User: My target is a Staphylococcus protein with a staphylococcal/streptococcal toxin beta-grasp domain. Where does my 65-residue minibinder sit on it?

Target: MKLKQLILSSAVAASVLSYTSTTFAAENSSTPATEHAAQKSQVQQLFERYSKDTINGKTNINNNWVLSNHTLQENEIRLELEGKFTVNNKIFTPKRTITLDKGPITLKELDHIVRFANVSYGLYQGNQLPTGTIVIHTKDGNRYTLEVDKALQSDRENVSINTEDLKNITFDIKA

Starting binder: MKIPIEMSKEEFEEMLEVLKEKGFEVDVSISLRNKEYKDDDYIDYIVKQKKGDTEMEVLIRVKKE

Advisor: It covers a surface of helices, strands and loops that includes target Phe47, Phe92 and Tyr121. All structures and outcomes here are computed predictions, not assay measurements. Each mutant is built on and compared with the incumbent, the best design so far.

User: What about K22E+I43K+Q49Y? Binder Lys22 touches target Val87 and hydrogen-bonds to Gly122 and Gln125. Binder Gln49 bonds to target Val119 and Gln125; binder Ile43 has no stable partner.

Advisor: It ranks far worse, with no reliable pose. Charge reversal or lost hydrogen bonds could be responsible, but the mutations cannot be separated.

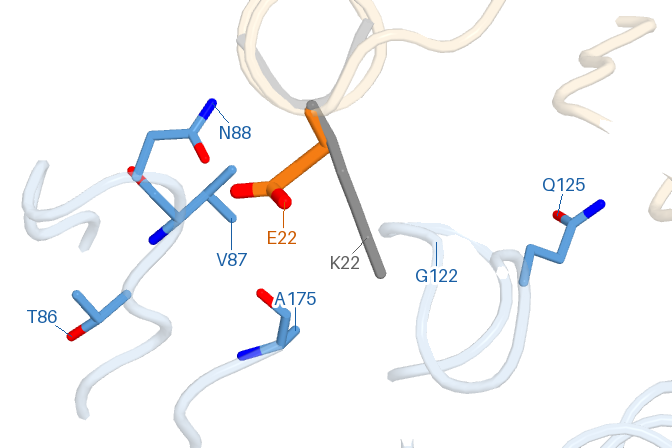
K22E overlaid on the earlier pose near target Val87 and Gln125, with the old side chain gray, the new orange and target residues blue. Each close-up shows one of several predicted models, with close polar atoms joined by dashes; the text counts only contacts that most of the models share.

User: And V18W? This helix valine rests against target Phe85, Phe92 and Tyr121.

Advisor: It is predicted to diminish binding sharply, and no convincing placement emerges. Tryptophan is probably too large for that aromatic cluster.

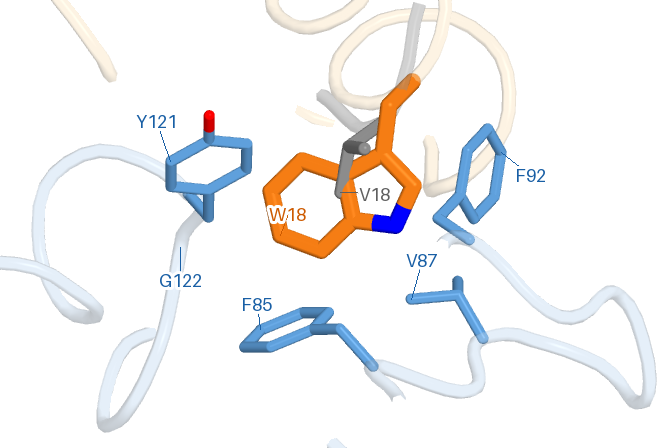
V18W overlaid on the earlier pose near target Phe85, Phe92 and Tyr121.

User: E57L changes a strand glutamate that only grazes target Ser10 and Ala11. What happens?

Advisor: The mutant ranks worse, and its pose is uncertain. Such faint contacts do not explain why.

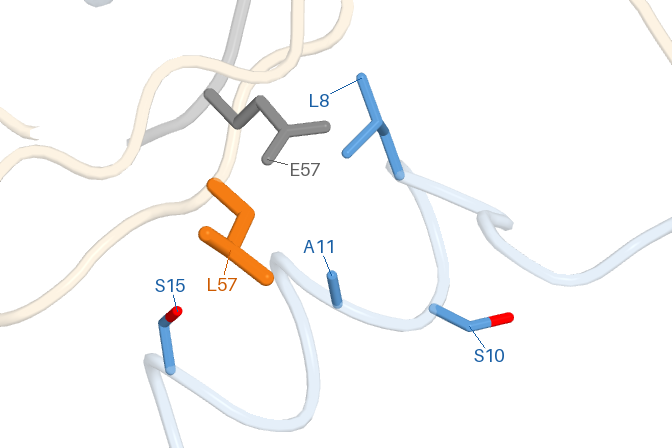
E57L near target Ser10 and Ala11.

User: How about P4Q+E11D+K22Q? Binder Pro4 makes a backbone hydrogen bond with target Leu67, binder Glu11 brushes target Lys95 and Tyr121, and binder Lys22 meets target Val87, Gly122 and Gln125.

Advisor: It is a far better predicted binder and becomes the incumbent. Binder Gln4 touches target Leu67, and binder Asp11 meets the oppositely charged target Lys95. Binder Gln22 keeps target Val87 and bonds to Tyr121's backbone. The pose shifts, bringing binder Ile3 onto target Ile113 and binder Ile5 onto target Arg96 and Ala117. That added packing may explain the gain, though no single mutation can be credited.

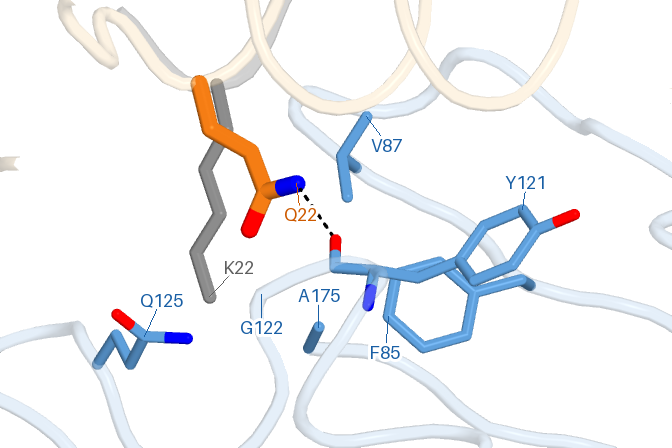
K22Q near target Val87 and Tyr121.

User: What of E14Q+F24N+E36S? Binder Glu14 touches target Phe92 and bonds to Thr93's backbone. Binder Phe24 lies on target Gly122 and Gln125; binder Glu36 makes no lasting contact.

Advisor: It is much inferior by the score. Binder Gln14 keeps those contacts and adds a bond to target Tyr121, while binder Asn24 hardly reaches target Gln125. Lost packing may outweigh the new bond.

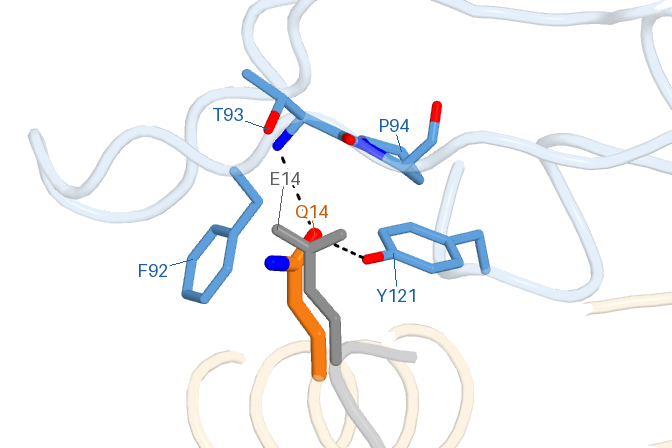
E14Q near target Phe92, Thr93 and Tyr121.

User: And M56S? This strand methionine lies against target Phe47, Phe116 and Val119.

Advisor: It is expected to hurt. Serine keeps target Phe47 and bonds to Gln125 but loses the other two, suggesting this greasy patch needs a larger nonpolar side chain.

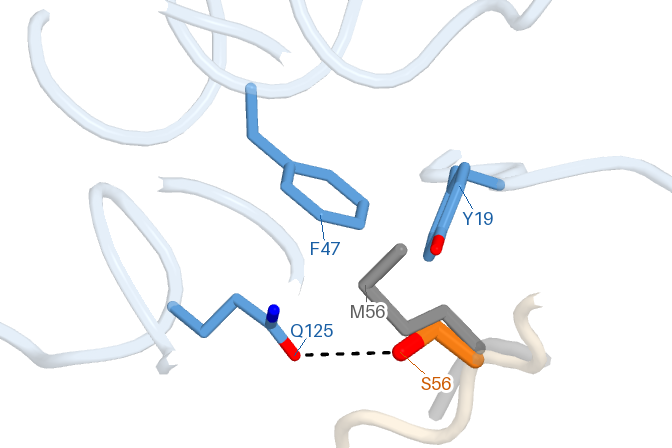
M56S near target Phe47 and Gln125, with the old binder overlaid on the new pose.

User: What does Y37R do? The loop tyrosine touches target Leu67.

Advisor: The ranking is about the same, so the incumbent stays. Arginine finds no regular partner, which suggests the tyrosine's contact is dispensable.

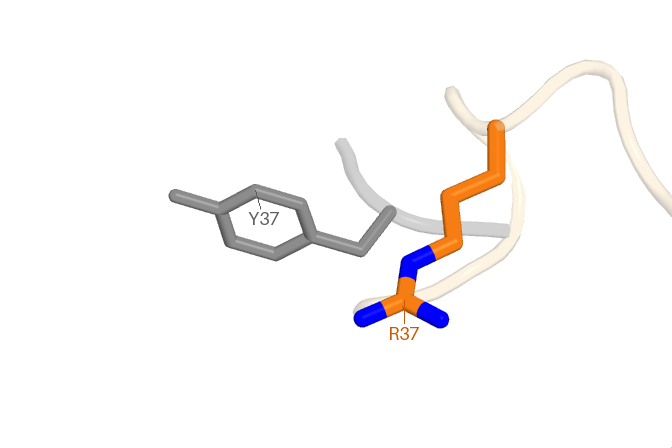
Y37R, with the old binder overlaid on the new pose and no target residue near enough to draw.

User: Consider I3H+E14F+L19H. Binder Ile3 pairs backbones with target Asp53 and touches Ile113 and Phe116. Binder Glu14 meets target Phe92 and Thr93, and binder Leu19 meets target Tyr121.

Advisor: This is a far poorer predicted binder, lacking a dependable pose. Polar histidines may fit badly at two hydrophobic contacts, though the phenylalanine could also contribute.

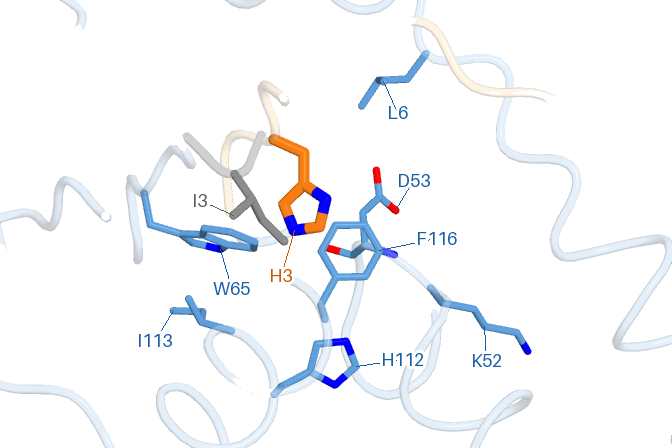
I3H near target Asp53, Ile113 and Phe116.

User: And D11N+Q22L+Y37R? Binder Asp11 touches target Lys95, binder Gln22 engages target Val87 and Tyr121, and binder Tyr37 touches target Leu67.

Advisor: It ranks far worse. Binder Asn11 bonds to target Lys95's backbone, while binder Leu22 touches target Val87 and Gly122 but loses the Tyr121 bond. The arginine remains unengaged. Since Y37R alone is neutral, the lost charge or hydrogen bond is the likelier cause.

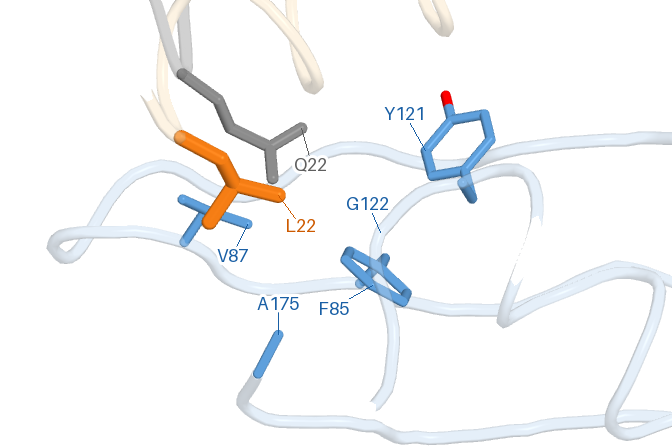
Q22L near target Val87, Tyr121 and Gly122.

User: What about F24I? This loop phenylalanine leans on target Gly122 and Gln125.

Advisor: It is predicted to boost binding and is carried forward. Isoleucine touches only target Gln125, but binder Gln22 now reaches target Gly122, and binder Arg61 reaches target Asn69. Binder Gln49 trades a bond to target Val119 for one to Gln125. Isoleucine's compact, branched shape may let its neighbors settle closer.

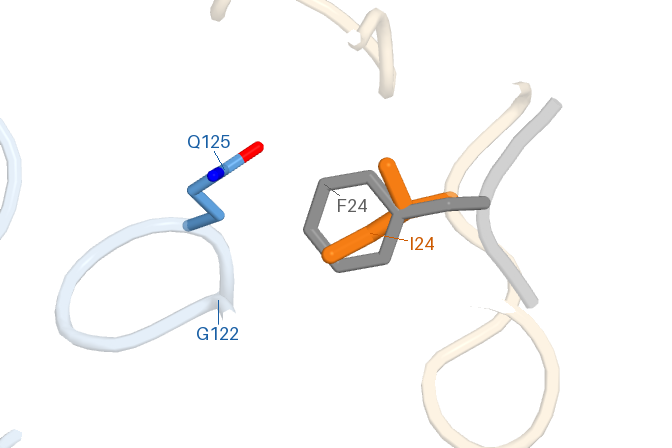
F24I near target Gly122 and Gln125.

User: How does E14N+E17Q+I24L fare? Both glutamates touch target Phe92, the first also bonds to Thr93, and the isoleucine touches target Gln125.

Advisor: It is expected to hurt considerably. The replacements keep their packing partners, but binder Asn14 loses the backbone bond, and binder Glu21 loses contacts with target Val87 and Asn88. Asparagine's shorter reach may loosen the helix's hold.

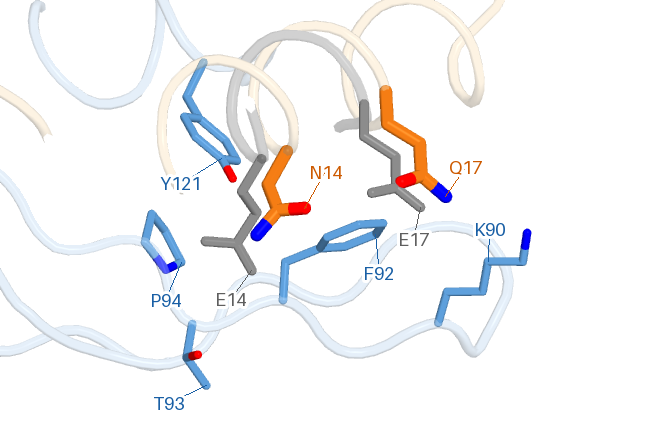
E14N+E17Q near target Lys90, Phe92 and Thr93.

User: And V18E+I24Y+E57W? Binder Val18 sits among target Phe85, Phe92 and Tyr121, binder Ile24 meets target Gln125, and binder Glu57 skims target Phe116.

Advisor: By the score, it is far inferior. Binder Glu18 loses target Phe85, the tyrosine keeps target Gln125, and the tryptophan has no consistent contact. Placing a charge in the aromatic cluster is a plausible cost.

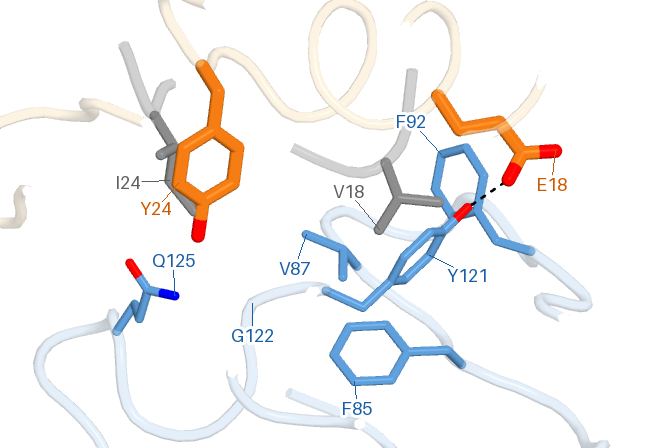
V18E+I24Y near target Phe85, Phe92, Tyr121 and Gln125.

User: What about Q22L+D39H+T54L? Binder Gln22 meets target Val87, Gly122 and Tyr121, binder Asp39 touches target His70, and binder Thr54 touches target Phe47 and Gln125.

Advisor: It is a poorer predicted binder. The histidine keeps target His70, but binder Leu22 cannot bond to target Tyr121, and binder Leu54 loses target Gln125. Those polar groups may be worth more than extra hydrocarbon.

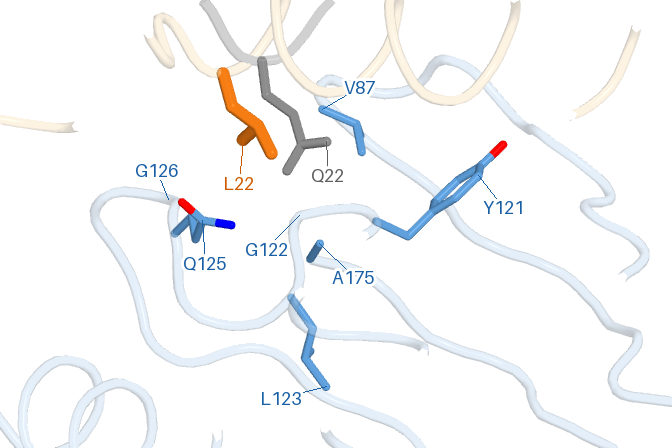
Q22L near target Val87, Tyr121 and Gly122.

User: And V18F+Q49L+M56S? Binder Val18 occupies the aromatic cluster, binder Gln49 bonds to target Ser120 and Gln125, and binder Met56 covers target Phe47, Phe116, Val119 and Ser120.

Advisor: It ranks much worse, with no trustworthy pose. M56S already hurts alone; crowding the cluster and removing hydrogen bonds probably add to the damage.

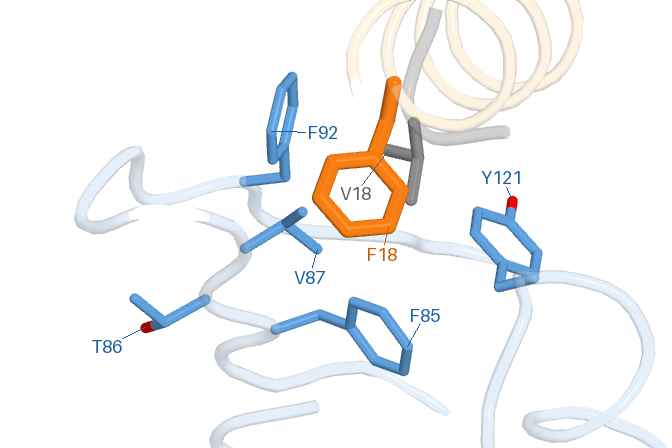
V18F overlaid on the earlier pose near target Phe85, Phe92 and Tyr121.

User: How about R33I+Y37M+T54F? Binder Arg33 bonds to target Ser68's backbone, binder Tyr37 now lacks a steady partner, and binder Thr54 touches target Phe47 and Gln125.

Advisor: It is predicted to diminish binding. The phenylalanine spreads across target Val43, Gln44, Phe47 and Tyr124 through Gly126, and the methionine reaches target Asn69, but the isoleucine is unengaged. Broader packing apparently fails to offset the lost bond.

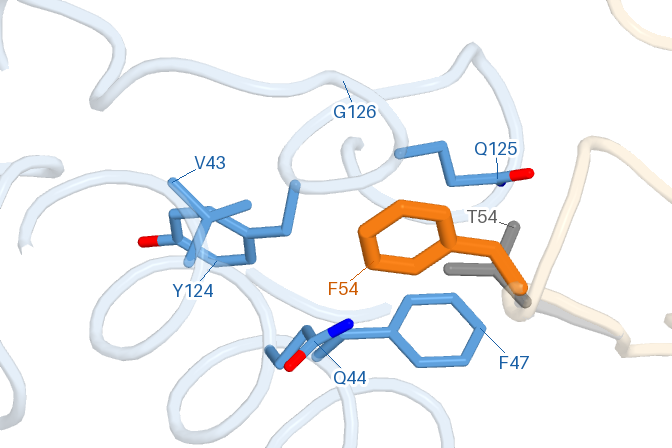
T54F near target Gln44, Phe47 and Gln125.

User: What does V58Q do? This strand valine rests on target Phe116 and Ser120.

Advisor: The mutant is inferior by the score. Glutamine hydrogen-bonds to target Ser120 but leaves Phe116, and binder Gln49 loses its own bond to that serine. Nonpolar packing seems more valuable here.

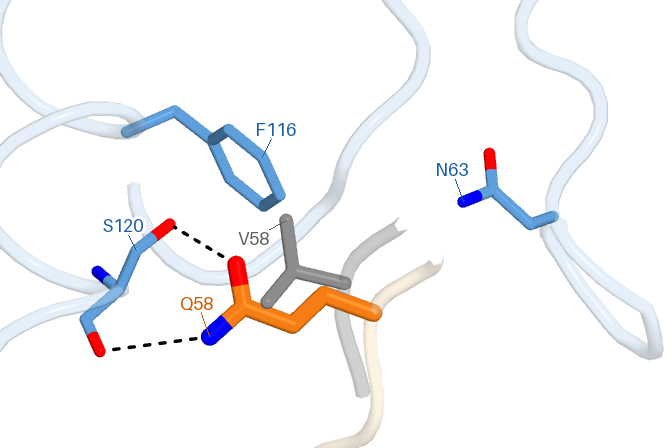
V58Q near target Phe116 and Ser120.

User: And I5S+Q22V+Y42T? Binder Ile5 contacts target Arg96, Phe116 and Ala117, binder Gln22 meets target Val87, Gly122 and Tyr121, and binder Tyr42 touches target His70.

Advisor: It is expected to hurt badly. The pose moves: serine just brushes target Ser68, valine keeps only target Val87, and threonine loses contact. The smaller side chains probably remove several supports at once.

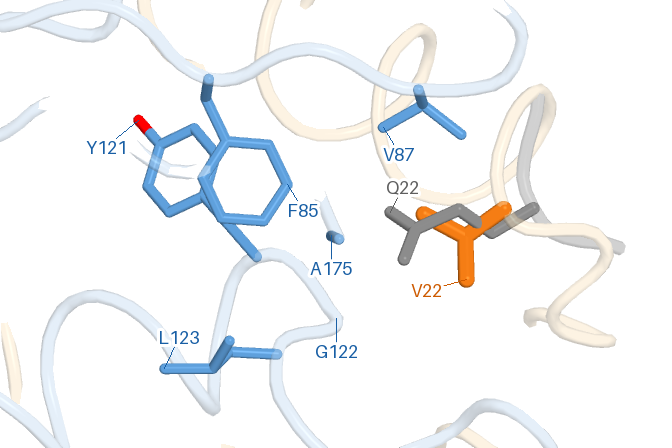
Q22V near target Val87, Tyr121 and Gly122.

User: What of M1F+K2N+Q49M? Binder Met1 touches target Trp65 and Ile113, binder Lys2 forms a salt bridge with target Asp53, and binder Gln49 bonds to target Ser120 and Gln125.

Advisor: It ranks far worse and cannot be placed reliably. Losing the charge pair and the glutamine's hydrogen bonds may be why.

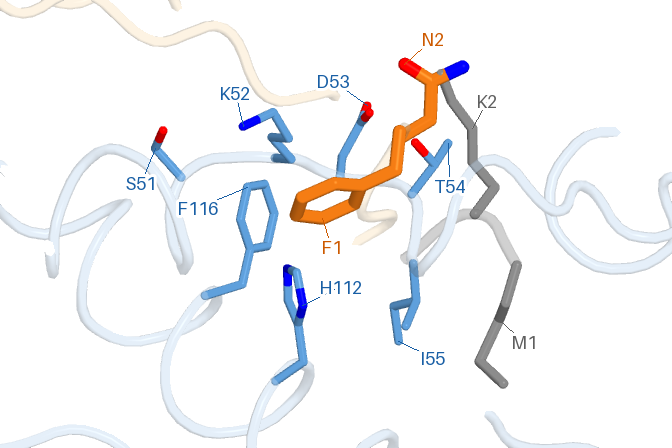
M1F+K2N overlaid on the earlier pose near target Asp53 and Phe116.

User: Which design is best overall?

Advisor: The one carrying P4Q+E11D+K22Q+F24I. It ranks far better than the start, and its predicted interface is confident.

Final binder: MKIQIEMSKEDFEEMLEVLKEQGIEVDVSISLRNKEYKDDDYIDYIVKQKKGDTEMEVLIRVKKE

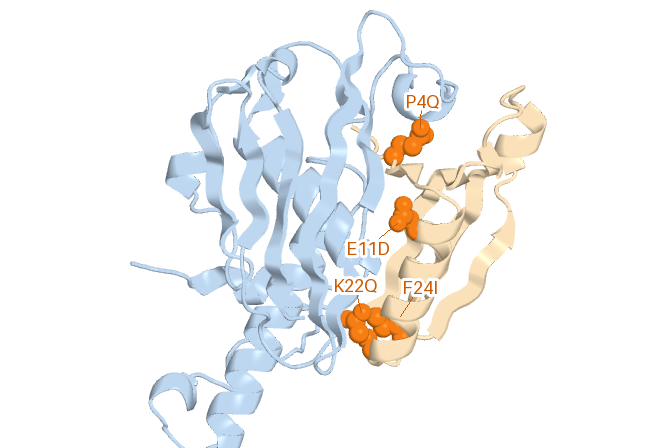
The final complex, target pale blue and binder pale orange, with side chains that differ from the start as orange spheres.

User: So what does this target want from a binder?

Advisor: The predictions favor well-fitted nonpolar side chains on two patches. Small binder Val18 suits the cluster of target Phe85, Phe92 and Tyr121, while binder Ile3, Ile5, Met56 and Val58 surround target Phe116. At the rim, binder position 24 does better with isoleucine than phenylalanine.

They also favor polar partners around those patches, although that evidence comes from combined mutations. Binder Glu14, Gln22 and Gln49 bond to the backbones of target Thr93, Tyr121 and Ser120, respectively. Binder Lys2 pairs with target Asp53, and binder Asp11 lies against target Lys95.

The predictions disfavor bulk or charge at binder position 18, polar replacements at 56 and 58, and giving up the glutamines at 22 and 49 for hydrophobic residues. A new hydrogen bond does not appear to repay the loss of good nonpolar packing.